The starting design is a 63-residue helical minibinder against a putative restriction endonuclease domain-containing protein from Synechococcaceae. Nothing here has been assayed: the structures and all effects on binding are computed predictions.

Target sequence: MTLAARLDPYIRRYTFEEFHRLIESGQIEEPNQLELIDGLLVQKMTKGERHAAYCSRLYRLLVGLVQEQAIVRTQDPVQLPPNHEPEPDFAIVRFQQDEYRSRHPQPEDIYLIIEVADSSLTYDREVKLGLYAKAGIPNYWILNLQENCLETYSLPTGSGVYQKREAYTPEEKVGIPGIRAGELSLDQVFSIG

Starting binder sequence: MREKIEKILIALIEEMKPEEFSKAIEELEKEGVDPDFRRKLIDKLFIEYGPKLYQMIKEDERQ

This is the structural model for those sequences.
């Protein structure tokens, strides 16, 4: 019996509506620190100064490259049916006139999800990768601060894997999926150190 | 008692010991510990240690 099977009878799984009501109710201490993963409430990992610095640098570069072609969302929810609502460090999403005021982005809206990984690397590679692939997120990037590289994943399958994986060094450039003339120079990202 | 089992489960998550974790849950079931207590405990562990607990679950599935 797997641990998953052992725990399943004890798990309270939330719908999106139940999760949002719970967050709004005040019943949870620090609700902004929670993600909904497979219907489960999961506390986000602590983010340090290095993570924040790379997020700030990457944000400025992405906005400059994406401009009006898409929307750059930072640490805001994406809604992945049936019951996942993570808050990725970045999501590059299709333009919507209301800026997703009426609903969070869903898989069909998303060109790219990026996680900036320092202490979270194992979680981003093993848990979030499977979640994003099963959801059909076409492109997933891990900015790997432990190894100073960018990992890119594409061609998702319903089994929770990506069929194409590449790794880029700081001396290389990478095209931003869905963005015309949007080439990110990784030396501008990793120059922080 | 309740605080002791919680500390043990947390340590097993942090040490990535899925088999021992599963056995500890099984013992709670065998001892007839209140089902509501067991469910709330597991909910709390997912809330507070979710990323590591998920990693442990994934590691167990690979073995």
């Amino acid at each position: 019996m797997t641990l998953a099977a052992r725990l399943d009878p004890y798990i309270r799984r939330y719908t999106f509506e139940e999760f949002h009501r719970l967050i709004e109710s005040g019943q949870i201490e620090e609700p902004n620190q929670l993600e909904l993963i497979d219907g489960l409430l999961v506390q986000k990992m602590t983010k340090g100064e290095r993570h924040a610095a790379y997020c700030s640098r990457l944000y400025r570069l992405l906005v400059g490259l994406v401009q009006e072609q898409a929307i750059v969302r930072t640490q805001d929810p994406v809604q992945l049916p049936p019951n996942h609502e993570p808050e990725p460090d970045f999501a590059i999403v299709r333009f919507q006139q209301d800026e997703y005021r009426s609903r969070h982005p869903q898989p069909e809206d998303i060109y790219l999800i990026i996680e900036v990984a320092d202490s979270s690397l194992t979680y981003d590679r093993e848990v979030k990768l499977g979640l994003y692939a099963k959801a059909g997120i076409p492109n997933y990037w891990i900015l790997n601060l432990q190894e100073n590289c960018l990992e890119t994943y594409s061609l998702p399958t319903g089994s929770g894997v990506y069929q194409k994986r590449e790794a880029y060094t700081p001396e290389e450039k990478v095209g931003i999926p869905g963005i015309r003339a949007g080439e990110l120079s990784l030396d501008q990202v990793f120059s922080i150190g | 008692m309740r605080e002791k089992i919680e500390k043990i489960l947390i340590a097993l998550i942090e040490e990535m010991k899925p088999e021992e974790f599963s056995k500890a849950i099984e013992e709670l079931e065998k001892e007839g510990v209140d089902p509501d207590f067991r469910r709330k405990l597991i909910d709390k562990l997912f809330i507070e240690y979710g990323p590591k607990l998920y990693q442990m679950i994934k590691e167990d599935e690979r073995q």

The binder's second and third helices grip the target's N-terminal helix at L3, R6, L7 and Y10. The third also crosses the target strand from L40 to Q43 and reaches the target helix bearing T122 and Y123. Each round alters the parent, meaning the best binder so far.

Round 1 makes the substitution E61V, at a third-helix glutamate that only grazes target A4. With E61V, the binder is expected to bind less tightly. The valine finds no steady partner, and binder Q55 leaves target Y123 while binder K58 meets target E126. A β-branched residue may suit this helix end poorly.

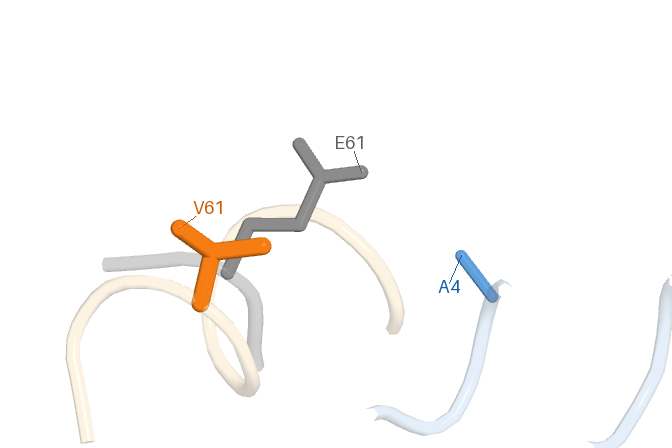
E61V beside target A4, with the old side chain gray, the new one orange and target residues blue. Throughout, dashed lines are the polar contacts of just the one model drawn; the text follows the consensus of the predictions, so the two can differ.

Round 2 pairs P51A with M56Y. Binder P51 nestles among target V42, M45 and Y123, and binder M56 rests on target L3. In this variant, predicted recognition of the target is far poorer. No reliable binding arrangement emerges, so contacts cannot show which substitution is responsible.

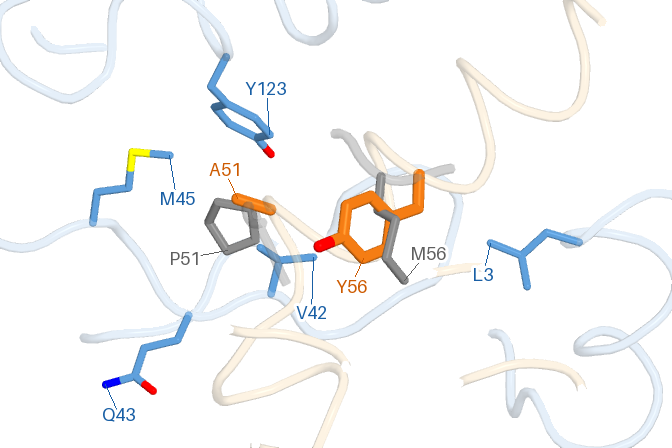
P51A and M56Y with target L3, V42, M45 and Y123.

Round 3 combines L53I, at a leucine that brushes target L7, with M56H, at the methionine against target L3. Predicted binding is far down on the parent. Again the binder cannot be placed with confidence. Position 56 may tolerate rings poorly, although neither replacement is tested alone.

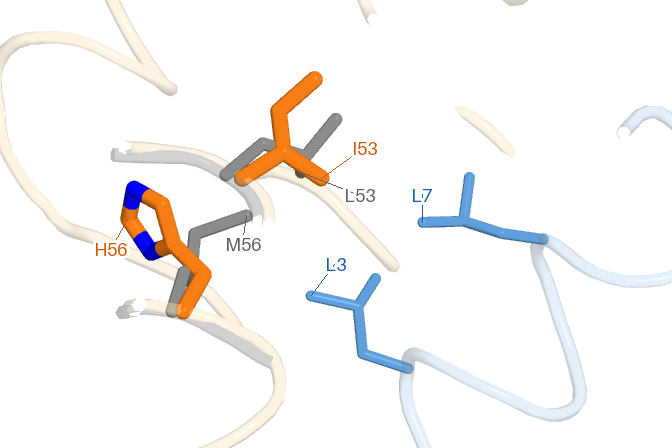
M56H and L53I with target L3 and L7.

Round 4 introduces S22Q and R62N. The serine hydrogen-bonds to target R6, and the arginine forms a salt bridge with target E126. One would expect this variant to bind about as tightly as the parent, which is retained. Binder Q22 lies against target L3 and R6 and bonds to the backbone of target M1, while binder N62 has no lasting contact. The gain and loss may cancel, or both may be minor.

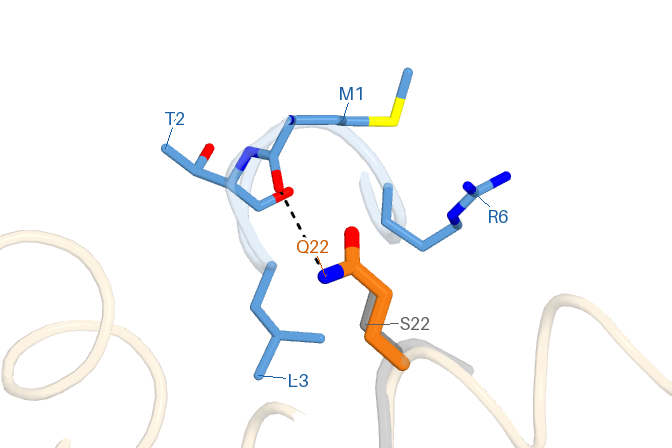
S22Q with target M1, L3 and R6.

Round 5 joins P51Y, at the proline against target V42, M45 and Y123, to I57Q, at an isoleucine against target L3, A4 and L7. Built into the parent, the pair loosens modelled binding. The binder's placement is uncertain, so disruption of these two nonpolar patches is only a plausible explanation.

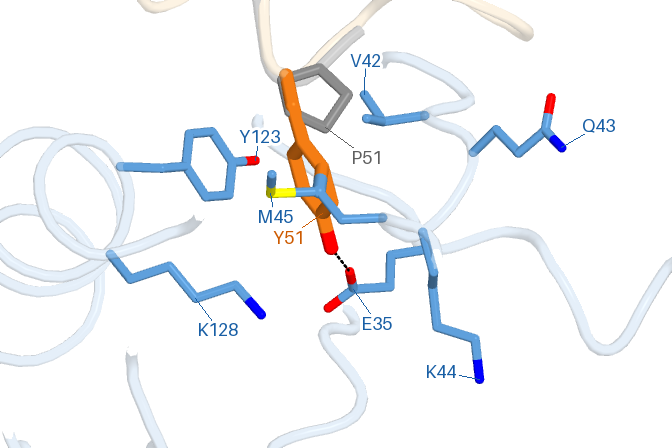
P51Y with target V42, Q43, M45 and Y123.

Round 6 makes R38M and I47K. Binder R38 leans on target Y10 and hydrogen-bonds to it; binder I47 touches target L41 and forms backbone hydrogen bonds with target L41 and Q43. With both substitutions, the binder is expected to bind far more tightly, and it becomes the parent. M38 stays against the tyrosine without the hydrogen bond, and K47 keeps the backbone bonds while reaching target L34. Binder I25 gains target L7 as binder I57 loses it, and binder Y54 shifts from target V42 to Y123. Methionine may be a better partner for the aromatic ring, with less positive charge near target R6, but this round cannot separate the two substitutions.

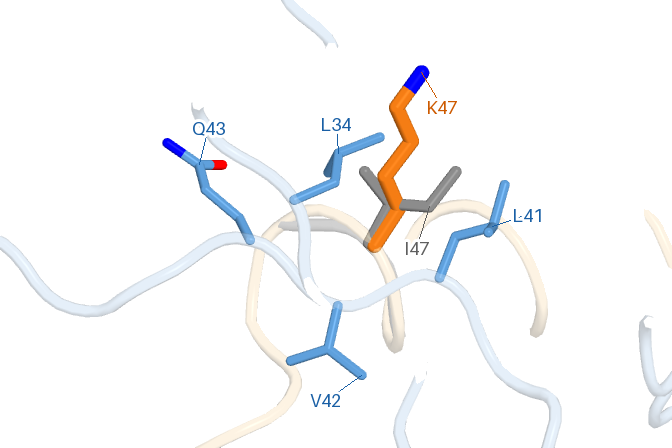
I47K with target L34, L41 and Q43.

Round 7 tests P51Y alone, replacing the proline that meets target V42, M45 and Y123. In this variant, computed recognition is poorer. The tyrosine keeps target M45 and Y123 but loses V42, and binder K47 loses its backbone bonds and its contact with target L34. Despite some new contacts elsewhere, the larger ring probably levers the binder off the strand.

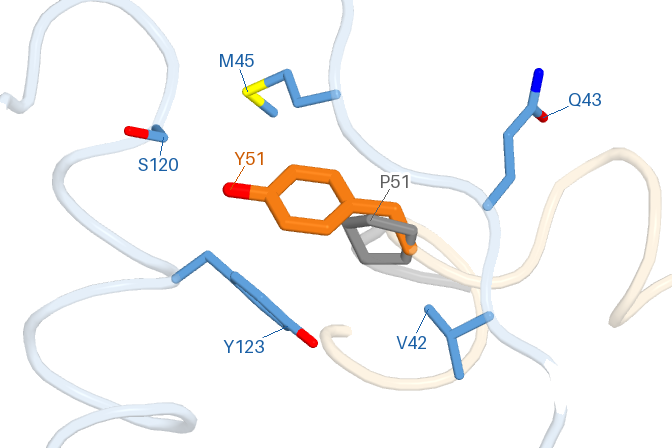
P51Y with target V42, M45, S120 and Y123.

Round 8 makes Q55N, shortening a glutamine that lies against target T122 and Y123 and bonds to the latter's backbone. Predicted binding is level with the parent, which stays. Asparagine reproduces these contacts, suggesting some latitude in side-chain length.

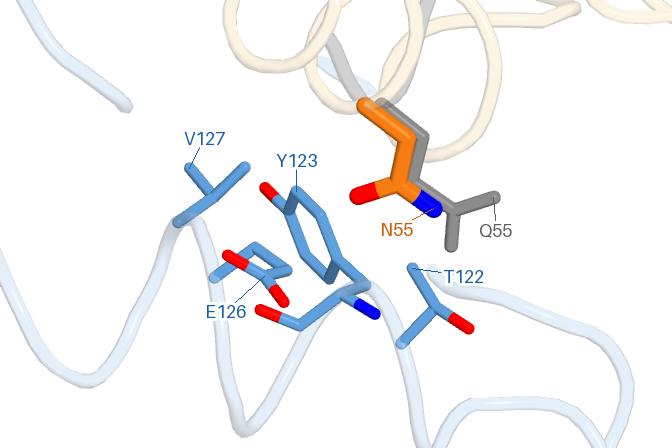
Q55N with target T122, Y123, E126 and V127.

Round 9 combines the reversion K47I, at the lysine touching target L34, with Q55L, at the glutamine on target T122 and Y123. One would expect about the same affinity, and the parent is unchanged. Binder I47 returns to target L41 with its backbone bonds intact; binder L55 loses the hydrogen bond but adds contact with target E126. This points to R38M as the main source of the round 6 gain, unless leucine offsets a loss at position 47.

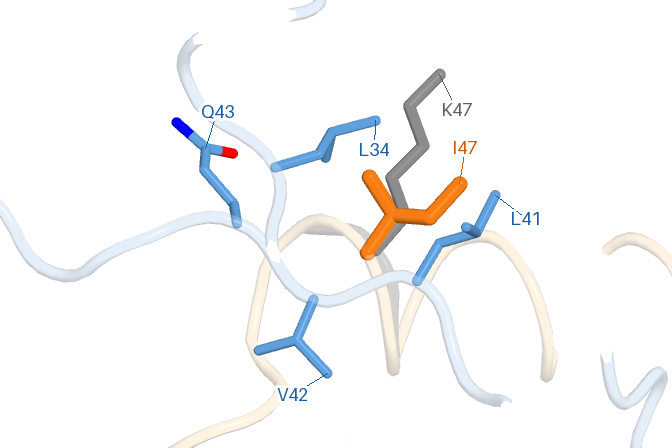
K47I with target L34, L41 and Q43.

Round 10 introduces E26R and F46W. Binder E26 forms a salt bridge with target R6, and binder F46 sits against target I11 and L40. Placed in the parent, these substitutions weaken predicted binding. R26 now faces a like charge, and W46 trades target I11 for V42. Hydrogen bonds from binder K47 to target L41 and from binder Y54 to target I37 disappear. Repulsion, excess bulk or both could be responsible.

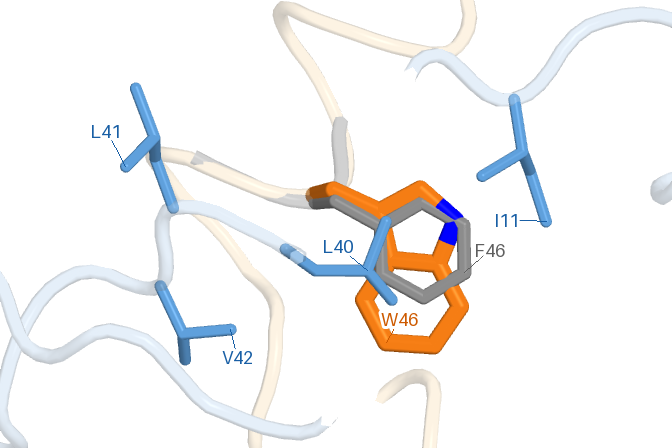
F46W with target I11, L40 and V42.

Round 11 makes Q55E, at the glutamine contacting target T122 and Y123. With Q55E, the binder is expected to bind more tightly, and the substitution is carried forward. Glutamate keeps the same contacts, including the hydrogen bond to the target Y123 backbone, so they do not explain the gain. Longer-range electrostatics may contribute.

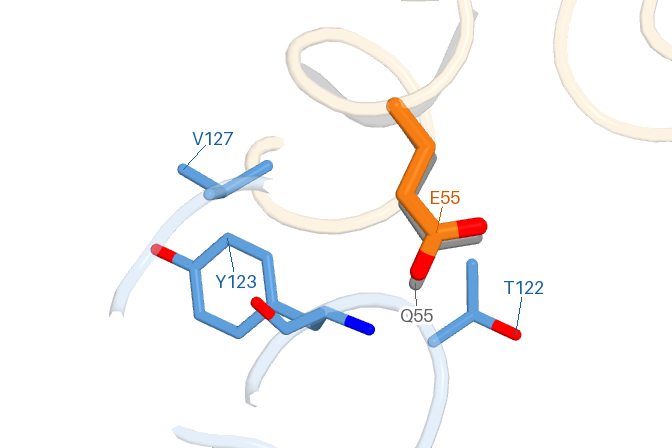
Q55E with target T122, Y123 and V127.

Round 12 pairs M16G, at a loop residue without steady target contact, with D43H, at an aspartate that skims target Y14 and L40. In this variant, predicted recognition is better, and both substitutions enter the parent. Binder H43 settles against target I11 and R12 and bonds to the R12 backbone, while binder G16 remains unengaged. The enlarged interface makes histidine the likelier contributor, though an effect of the loop cannot be excluded.

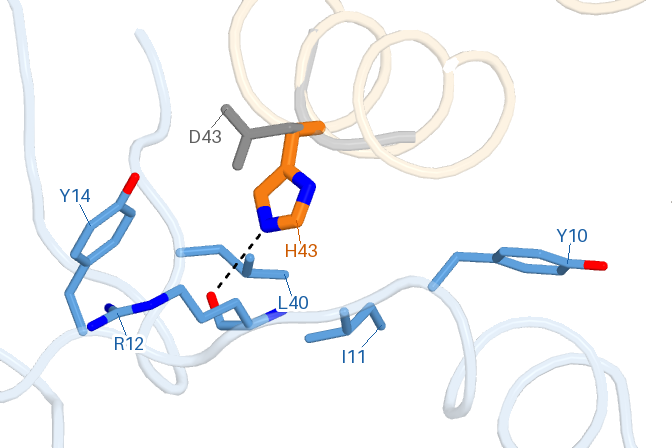
D43H with target I11, R12, Y14 and L40.

Round 13 makes F46M, at the phenylalanine that in this parent spans target L7, I11 and L40. Computed binding falls far below the parent's. Methionine retains only L40, and binder K47 loses its backbone bond to target L41. A flexible chain apparently cannot bridge the target's helix and strand as the flat ring does.

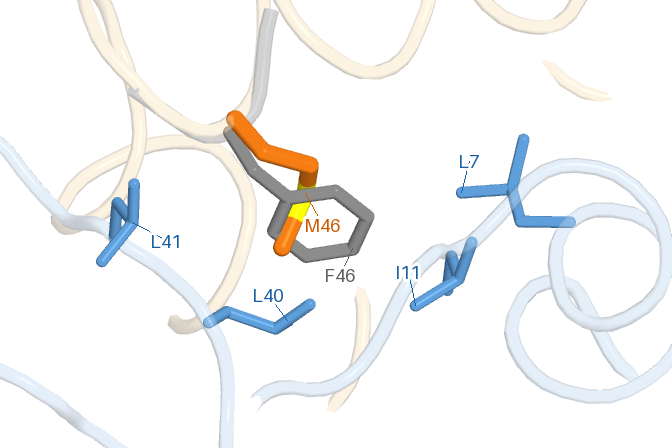
F46M with target L7, I11, L40 and L41.

Round 14 combines M38Q, at the methionine on target Y10, with F46V, at the ring among target L7, I11 and L40. One would expect this variant to bind far more weakly than the parent. Binder Q38 touches the tyrosine and hydrogen-bonds to it, but V46 reaches only target L40, and binder H43 loses target I11 and R12. An underfilled hydrophobic patch is a likely cause, although glutamine may share the cost.

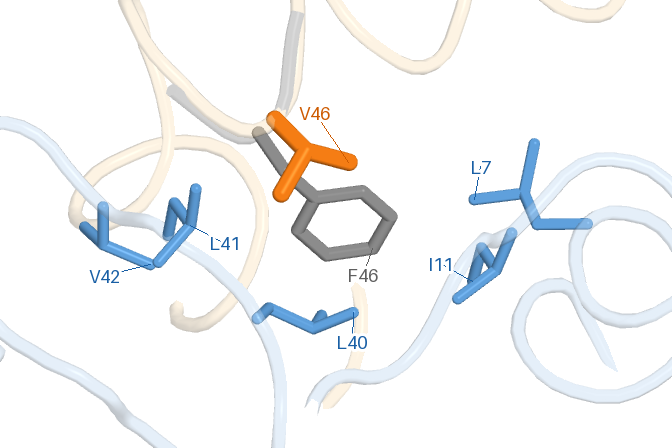
F46V with target L7, I11 and L40.

Round 15 makes F46L, at the same ring, and E48Q, at a glutamate scarcely in contact with target Q43. Introduced into the parent, they greatly loosen modelled binding. Binder Q48 remains peripheral, L46 keeps only target L40, and binder K47 again loses its bond to target L41. The resemblance to F46M suggests that hydrophobicity alone is insufficient here.

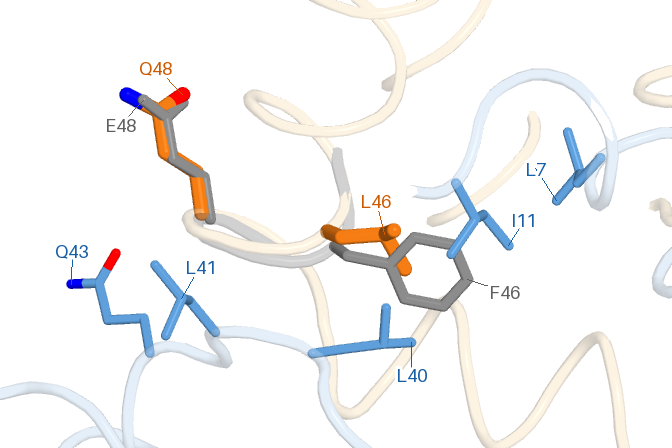
F46L and E48Q with target L7, I11, L40 and Q43.

Round 16 introduces E29Y and H43D. Binder E29 forms a salt bridge with target R6 and a hydrogen bond with target Y10, and binder H43 engages target I11 and R12. With these substitutions, the binder is expected to bind less tightly, and the parent stands. Y29 only grazes target Y10, and D43 only grazes target Y14. Either set of lost interactions could account for the decline.

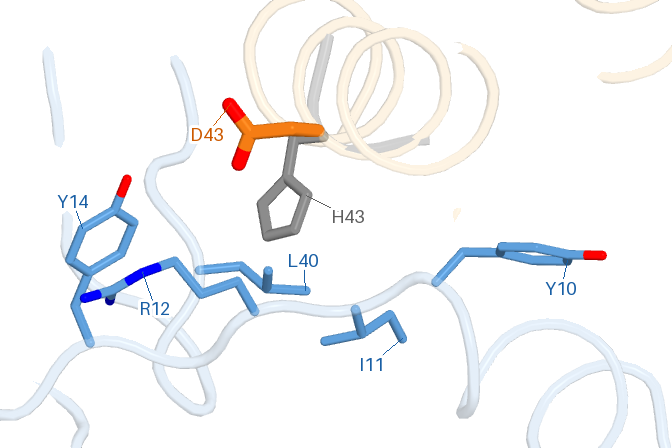
H43D with target I11, R12 and Y14.

The best design is that of round 12. It carries M16G, R38M, D43H, I47K and Q55E, has a confidently modelled interface, and is predicted to bind far better than the starting design.

Final binder sequence: MREKIEKILIALIEEGKPEEFSKAIEELEKEGVDPDFMRKLIHKLFKEYGPKLYEMIKEDERQ

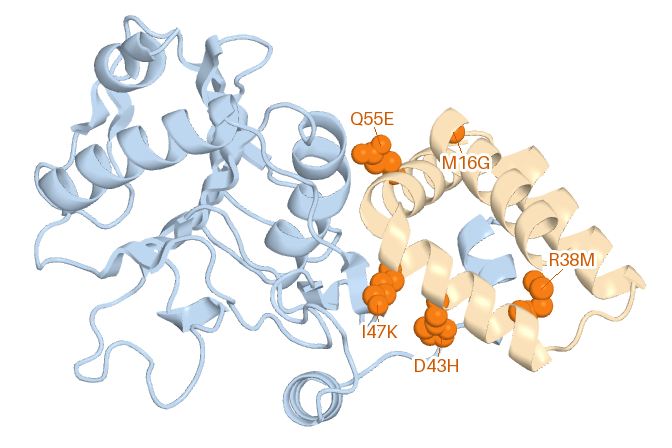
The final complex, with the target pale blue, the binder pale orange and side chains that differ from the start as orange spheres.

Against this target, the predictions most clearly favor phenylalanine at binder position 46, spanning target L7, I11 and L40; every replacement tried loses I11. They also favor compact proline at 51 and intact backbone bonds from position 47 to target L41 and Q43, which either lysine or isoleucine can supply. Along the target's N-terminal helix, the preferred binder has glutamates at 26 and 29 facing target R6, methionine at 38 on target Y10, histidine at 43 by target I11 and R12, and nonpolar residues at 56 and 57 over target L3, although these preferences rest on paired substitutions. Position 55 is tolerant, with glutamate the best tried. The changes to avoid are aliphatic residues at 46, a bulky ring at 51, valine at 61 and, less certainly, tryptophan at 46, rings at 56 and positive charge opposite target R6.